The target is UPF0145 protein ENM90_02930 from a Desulfurococcaceae archaeon.

Target sequence: MEVNGVIVVTTNTIPGYRIKEVKGLVVGIAARASHFGRDLAALLKNIAGGEVKVYIELLNRAKEEAIMRMVQEAKARGANAVVGFRLATTNISAGVAELYAYGTAVVVEKE

Starting minibinder sequence: SEEKLERIEEAFFVLQQFVVIKLFLFDNGEDSPEIEEAFDELKEMFGGNPDLVEVLEELQNAESEEEFIEVLAKFFKLAAKYIKKLQ

Predicted structure:
């Protein structure tokens, strides 16, 4: 995957490239308010009744925002790639969820 | 009970992680060991309902985003009934 000229991979290496420099951990966060604590069954029923595409679109937007923020941090450190890329979600408090994109920012060059 | 609702909310956050990773993998074609861990955790969390576990397996085995979305709608419908029964 390539995002704004930054190579993003889940692996620790990129075939055909060598890691010239490690720039450290980069993290992008997309916060998302949740209302799951009240009437969760009604919410799930509405999603199943026709709103699943809206739910998927919201998750994809959050994913893209988190990845973009991670890439922006990588670029700010002078990196051209992120290796060990992962997506995760977490619950900061009741009803608030965050989506994290993270990995190791590196400078790579073709072998 | 409040304790059961807290466990369901935790399961829903794990479900969101599972969904986000699956959507990413459909676009990029790579496998991820984290998806298997999230899937196993979901099966444990919903293990009291065999119908939900069966649909979770359908979600894991979906071969396209379109199939995944259809099965996810089925999952949410069943999950809503299950959660309402617990309340």
């Amino acid at each position: 995957m390539e995002v704004n000229g930054v190579i993003v991979v889940t692996t620790n290496t990129i075939p055909g490239y060598r890691i010239k420099e490690v720039k450290g951990l980069v993290v992008g966060i997309a916060a998302r308010a949740s209302h799951f604590g009240r009437d969760l069954a009604a919410l799930l029923k509405n999603i199943a009744g026709g709103e699943v595409k809206v739910y998927i679109e919201l998750l994809n937007r959050a994913k893209e925002e988190a990845i973009m923020r991670m890439v922006q941090e990588a670029k700010a450190r002078g990196a051209n790639a992120v290796v060990g890329f992962r997506l995760a979600t977490t619950n900061i408090s009741a009803g608030v969820a965050e989506l994290y994109a993270y990995g190791t920012a590196v400078v790579v060059e073709k072998e | 009970s409040e304790e059961k609702l807290e466990r369901i909310e935790e399961a829903f956050f794990v479900l969101q992680q599972f969904v986000v990773i699956k959507l990413f993998l459909f676009d990029n074609g790579e496998d991820s060991p984290e998806i298997e861990e999230a899937f196993d955790e979901l099966k444990e969390m919903f293990g009291g309902n065999p119908d939900l576990v069966e649909v979770l397996e359908e979600l894991q085995n979906a071969e396209s985003e379109e199939e995944f979305i259809e099965v996810l709608a089925k999952f949410f419908k069943l999950a809503a009934k299950y959660i309402k029964k617990l309340q």

All structures and binding effects described here are computational predictions, and none comes from experimental measurement.

The first step substitutes Q to E at position 16, in the binder's first helix, and the binder is predicted to attach to the target more firmly. The glutamine packs against target F36, whereas the glutamate forms a salt bridge with target R32 and a hydrogen bond to target Y55. Binder F13 also gains contact with target S34. A carboxylate complements the arginine's charge and can accept a hydrogen bond from the tyrosine, which probably explains the gain. This variant becomes the parent, the best design so far, on which further substitutions are made.

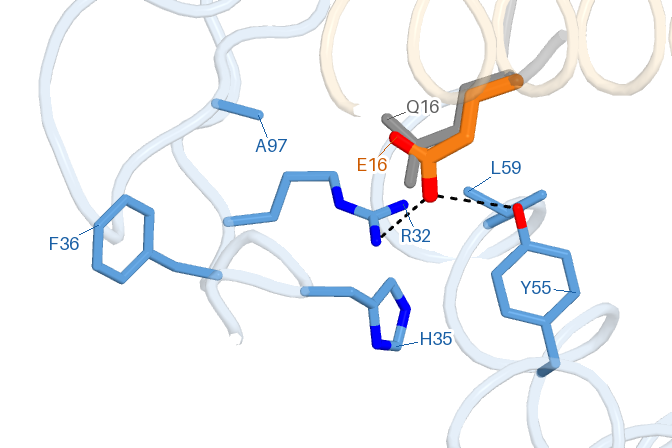
Q to E at binder position 16, with the old side chain in gray, the new one in orange, and target residues including R32, F36 and Y55 in blue. The close-ups each come from a single predicted structure, whose polar contacts are dashed; the description keeps to bonds found in a majority of the models.

The next step combines L to Y at position 5, E to A at position 16 and L to V at position 72. The predicted interaction is far weaker than the parent's, and the binder cannot be placed reliably. In the parent, L5 has no lasting target contact, and L72, in the fourth helix, only grazes target V52 and I56. Alanine cannot reproduce the bonds from E16 to target R32 and Y55, a plausible cause, although the three changes cannot be separated. The parent is kept.

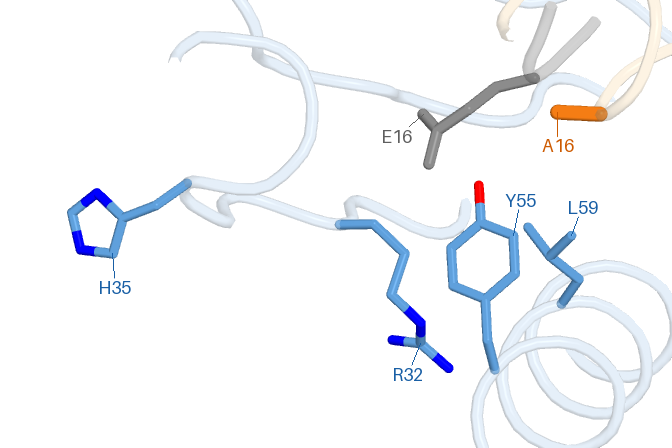
E to A at binder position 16, shown with target R32, H35, Y55 and L59.

For A to G at position 79, binding is expected to be roughly on par with the parent's. Both residues make only marginal contact with target L44 from the fourth helix, so the alanine methyl group seems to contribute little. The substitution is not carried forward.

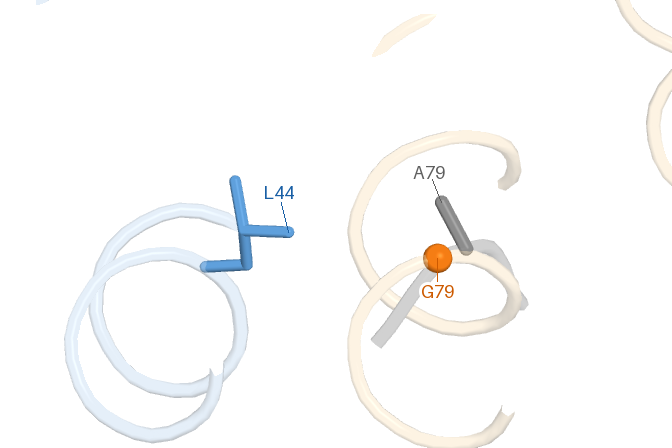
A to G at binder position 79, shown with target L44.

With N to F at position 28, the complex is predicted to form far less readily. The asparagine, at the end of the first helix, rests against target M1, while the variant has no dependable bound arrangement. An aromatic ring might seem a suitable partner for methionine, but this site may need the size or hydrogen bonding of the amide. N28 stays.

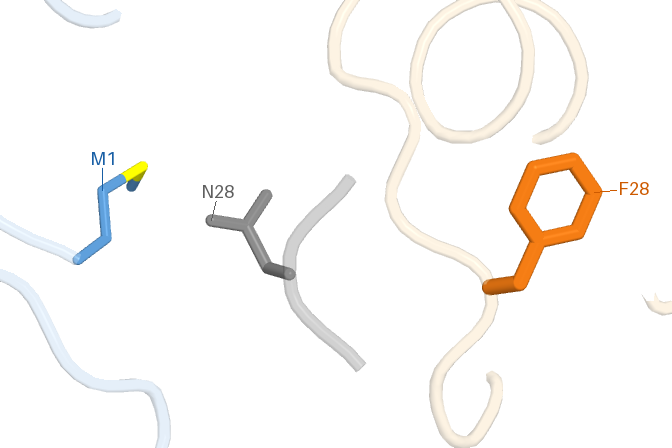
N to F at binder position 28 beside target M1, with the variant laid onto the parent's pose.

Carrying F to W at position 76 and K to M at position 77, the binder is expected to attach far less firmly. In the parent, binder F76 sits against a largely hydrophobic helical patch of target L44, I47, A48 and Y55, and binder K77 just brushes target A48. The variant's placement is too uncertain to assign contacts. The larger indole may crowd the patch, but this step cannot distinguish that from an effect of the methionine. Neither substitution is retained.

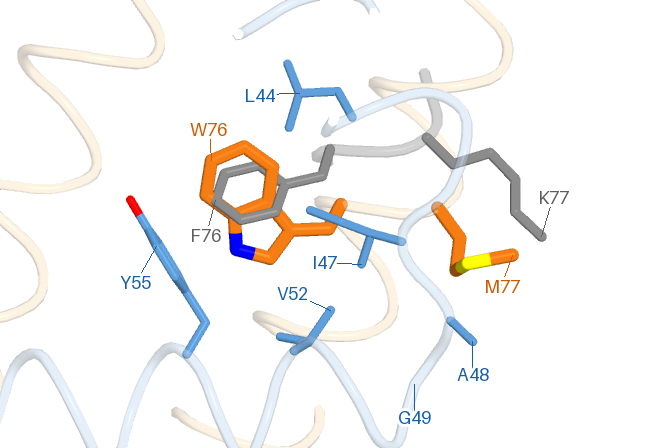
F to W at binder position 76 and K to M at 77, shown with target residues including L44, I47, A48 and Y55.

With I to V at position 69, I to V at position 83 and K to E at position 84, all in the fourth helix, the modelled interaction approximately matches the parent's. Binder I69 packs on target V52 and I56, which the shorter valine only skims, along with K53. At position 83, valine preserves the contacts with target L40 and A41. The lysine at 84 lies at the edge of contact with target A41, and the glutamate is similarly distant from A41 and K45. Elsewhere, binder E16 gains target L59, while binder F13 loses target S34 and A97 and binder Q17 loses its packing on target T89. The effects may be small or may cancel, and the parent is unchanged.

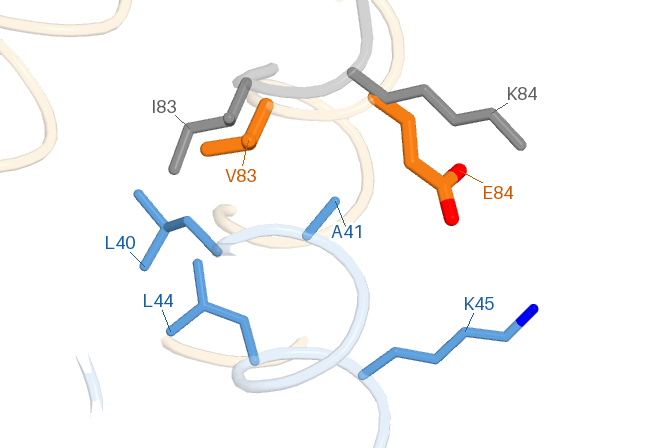
I to V at binder position 83 and K to E at 84, shown with target L40, A41, L44 and K45.

For the variant with F to N at position 12 and E to A at position 30, expected binding is far weaker than the parent's, and no reliable complex emerges. Binder F12, in the first helix, lies against target H35, L40 and L44. Binder E30, in the following loop, packs on target T10 and hydrogen bonds to both its side chain and its backbone. Asparagine offers little hydrophobic surface and alanine has no polar side chain, so either loss could be responsible. Both substitutions are discarded.

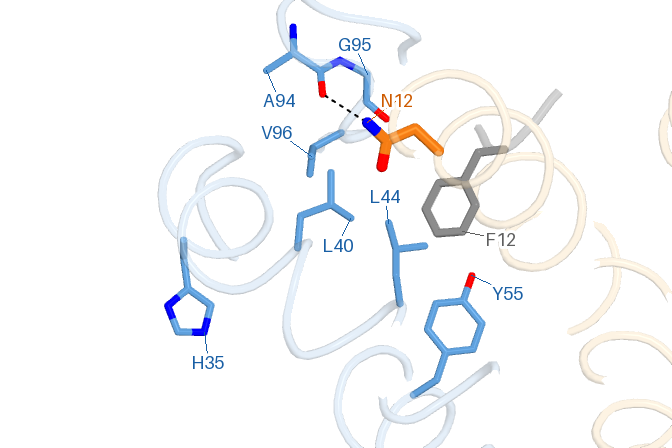
F to N at binder position 12, shown with target residues including H35, L40 and L44.

If the binder undergoes N to D at position 28, its complex is predicted to form far less readily, with no trustworthy placement. Aspartate is nearly the size of the asparagine that contacts target M1, so bulk cannot explain both replacements tried here. Aspartate and phenylalanine both lack a side-chain hydrogen bond donor, which may matter, although the contact with M1 does not itself explain the sensitivity. The parent keeps N28.

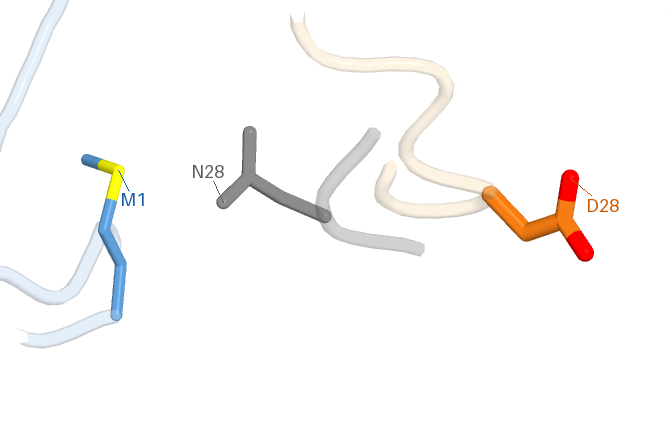
N to D at binder position 28 beside target M1, with the variant superimposed on the parent's pose.

Carrying F to I at position 76, the binder is modelled to attach far less firmly. The phenyl ring spans target L44, I47, A48 and Y55, whereas the isoleucine variant cannot be positioned with confidence. Hydrophobicity alone is apparently insufficient, and the patch probably favors the particular reach and flat shape of phenylalanine. F76 is kept.

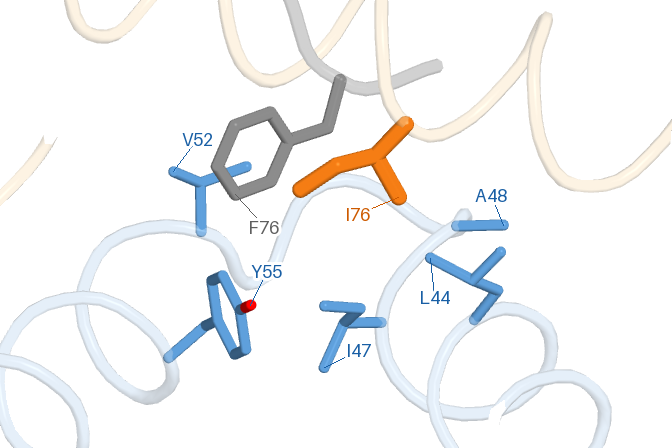
F to I at binder position 76, shown with target L44, I47, A48, V52 and Y55.

With F to L at position 13, D to T at position 31 and E to K at position 34, the predicted interaction is weaker than the parent's. In the parent, binder F13 packs on target S34, N91 and A97, and the loop residue D31 lightly contacts target T10. Binder E34, in the second helix, packs against target R86 and forms a salt bridge with it. The variant's binding geometry is uncertain. Losing the ring or placing lysine beside arginine could each be costly, but no substitution is isolated, and none is carried forward.

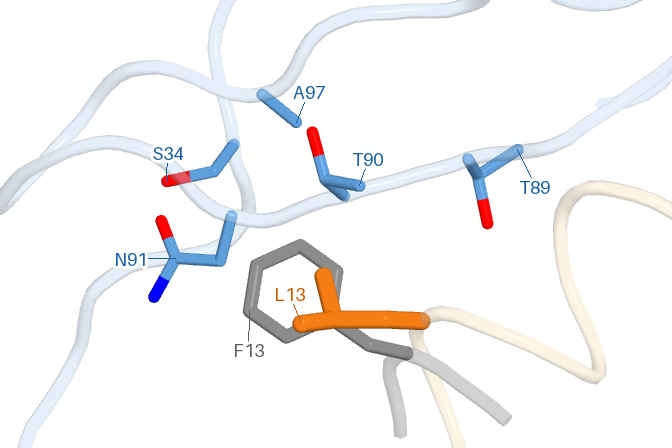
F to L at binder position 13, laid onto the parent's pose and shown with target S34, T89, T90, N91 and A97.

For I to N at position 21, in the first helix, binding is expected to be stronger than the parent's. The isoleucine scarcely reaches target L87, but the asparagine hydrogen bonds to the backbone of this strand residue. Binder Q17 also gains a hydrogen bond to the L87 backbone, although it loses its packing on target T89, and binder F13 loses target S34. The likely lesson is that an accessible strand backbone calls for a polar partner even when its side chain is hydrophobic. This variant becomes the parent.

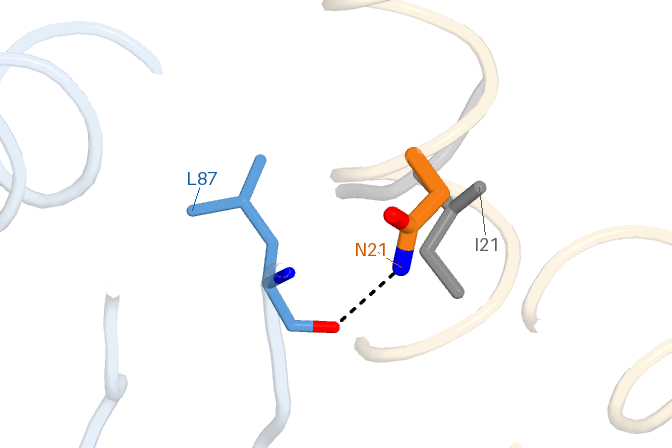
I to N at binder position 21, shown with target L87.

When F to W at position 76 is made alone, the complex is predicted to form far less readily. The parent's phenylalanine contacts target L44, I47, A48, V52 and Y55, while the tryptophan variant finds no well-defined placement. Tryptophan alone could therefore account for the earlier result with M77. Since a larger aromatic and a smaller aliphatic residue both fare badly, the patch appears to demand a close match of shape. The parent stands.

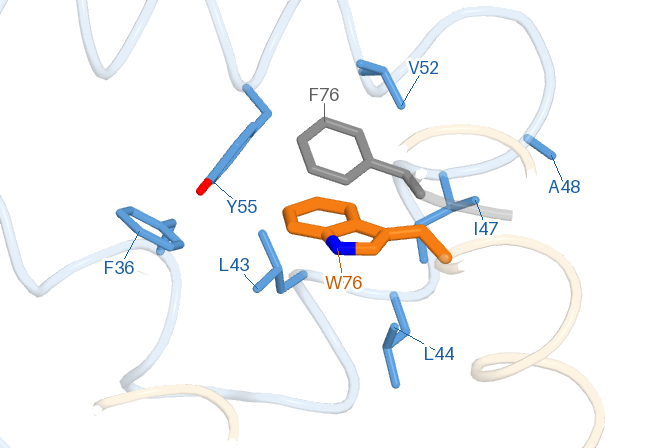
F to W at binder position 76, shown with target residues including L44, I47, A48, V52 and Y55.

Carrying F to G at position 13 and E to T at position 65, the binder is expected to attach far less firmly. Binder F13 packs on target T90, N91 and A97 and makes a backbone hydrogen bond to T89, whereas glycine only grazes N91, A94 and G95. In the fourth helix, the faint contact of binder E65 with target I56 and N60 disappears with threonine. The binder shifts: its Q17 loses the backbone hydrogen bonds to target L87 and T89 and the packing on A88, while its E9 reaches target A41 and its F24 reaches target L59 and N60. Losing the ring probably loosens the first helix from the strand, though T65 may contribute. Neither change is kept.

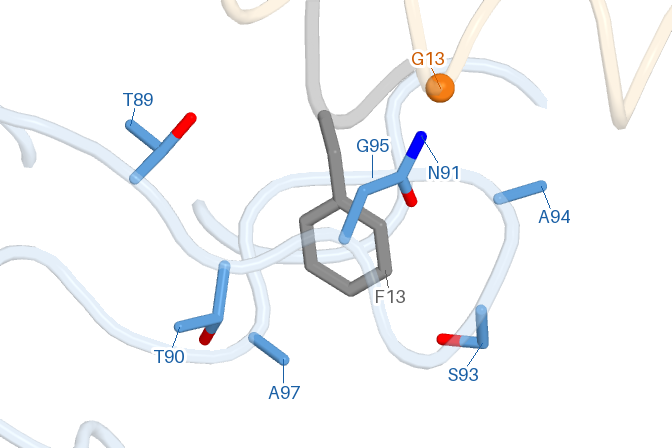
F to G at binder position 13, shown with target residues including T89, T90, N91 and A97.

With E to G at position 9, the modelled interaction is far weaker than the parent's. The glutamate packs on target F36, while glycine makes only glancing contact with target L40. The binder again shifts, bringing its F24 onto target L59 and N60. Binder F13 loses its hydrogen bond to target T89 and its contact with T90, and binder V19 leaves target L59. Glycine removes packing surface and favors helices poorly, and either effect could displace the first helix. E9 remains.

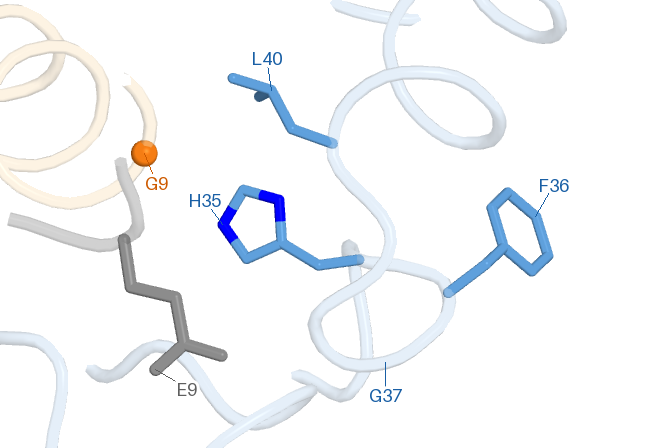
E to G at binder position 9, shown with target H35, F36, G37 and L40.

For L to P at position 23, expected binding is far weaker than the parent's. The leucine makes a hydrophobic contact with target I56, and the proline variant yields no credible complex. Proline cannot donate a backbone hydrogen bond, so it probably distorts the first helix in addition to removing the leucine's packing. The substitution is dropped.

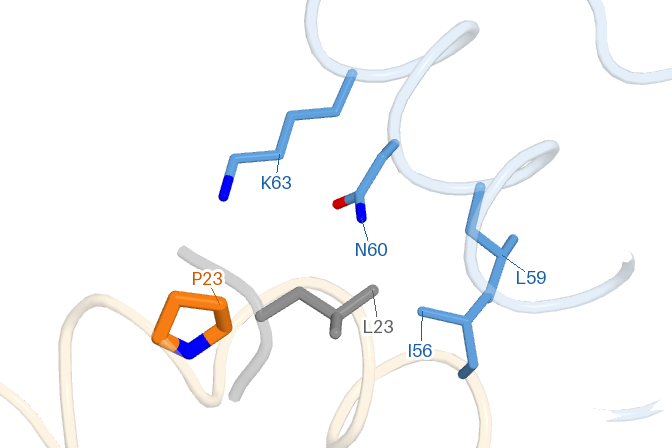
L to P at binder position 23, shown with target I56, L59, N60 and K63.

If the binder undergoes Q to E at position 17 and F to Y at position 24, its complex is predicted to form more readily. Like the glutamine, E17 packs on target A88 and hydrogen bonds to the T89 backbone. It adds packing on T89 but gives up the bond to the L87 backbone. Binder Y24 keeps the phenylalanine's contacts with target M1, I67, F85 and L87, a hydrophobic group suited to either ring. Binder E34 loses its salt bridge with target R86. These contacts do not clearly explain the gain, and neither substitution can be credited alone. Both enter the new parent.

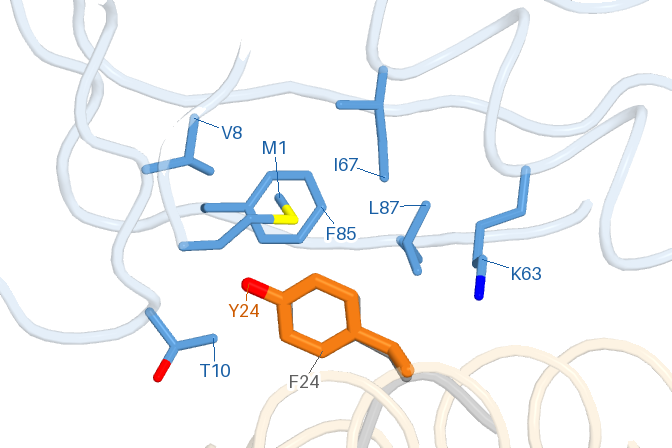
F to Y at binder position 24, shown with target residues including M1, I67, F85 and L87.

Carrying V to Y at position 20, E to R at position 34 and K to E at position 84, the binder is predicted to attach more firmly. Binder V20 packs on target K63, L87 and L99. The tyrosine keeps K63 and L99 and exchanges L87 for L59, A62 and T89, apparently filling more of the space between the target's helix and strands. At position 34, packing on target R86 gives way to slight contact with R86 and L87, so an acid is evidently not essential there. Binder E84 replaces the lysine's marginal contact by packing on target A41 and forming a salt bridge with K45. Meanwhile, binder F76 loses target A48 and binder A80 loses target L44. The ring and the new charge pair are both plausible contributors, but neither is isolated, and E84 formed no salt bridge in its earlier combination. All three substitutions are kept.

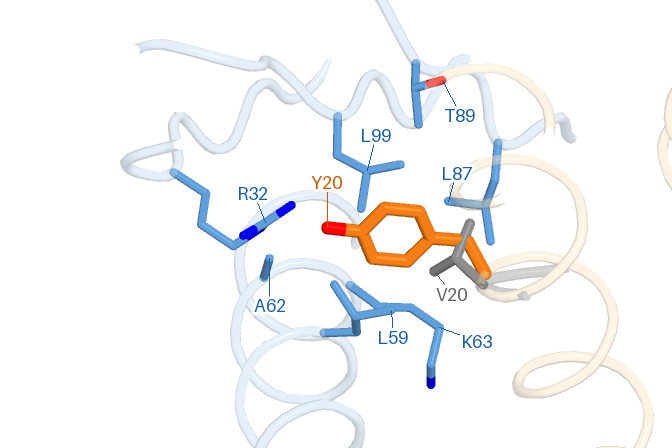
V to Y at binder position 20, shown with target residues including L59, A62, K63, T89 and L99.

This last variant is the best design overall, with a confidently modelled interface and predicted binding far stronger than that of the starting design. It carries E16, E17, Y20, N21, Y24, R34 and E84.

Final sequence: SEEKLERIEEAFFVLEEFVYNKLYLFDNGEDSPRIEEAFDELKEMFGGNPDLVEVLEELQNAESEEEFIEVLAKFFKLAAKYIEKLQ

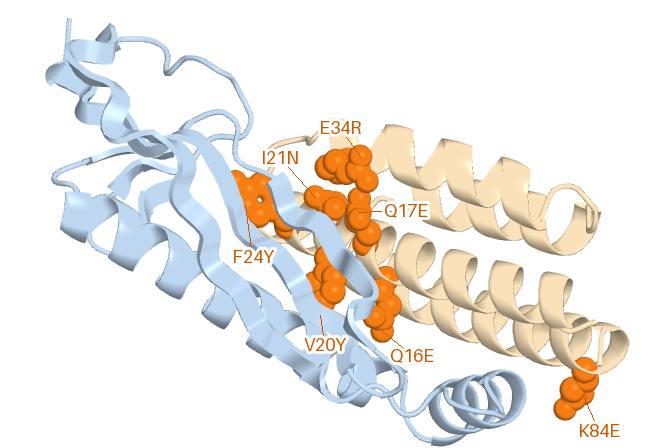
The whole final complex, with the target in pale blue, the binder in pale orange and the side chains that differ from the start as orange spheres.

The predictions favor a binder whose first and fourth helices cover the target's hydrophobic surfaces with closely fitted side chains. On the first helix, these are phenylalanine at 12 against target F36, L40 and L44, phenylalanine at 13 against target F36, N91 and A97, leucine at 23 against target I56, and tyrosines at 20 and 24 in the region of target L59, L99, F85 and L87. On the fourth, position 76 needs phenylalanine against target L44, I47 and Y55, while positions 69, 79 and 83 appear to tolerate slightly smaller residues.

Among polar contacts, the best-supported choices are glutamate at binder position 16, paired with target R32 and Y55, and asparagine at 21, bonded to the target L87 backbone. The favored design also places E17 on the target T89 backbone, D27 by target K63, E30 on target T10 and E84 by target K45, although their separate contributions are untested. The predictions argue against glycine or proline in the contacting stretch of the first helix, against tryptophan or isoleucine at 76, and against replacing N28, where even the similarly sized aspartate is expected to weaken binding greatly.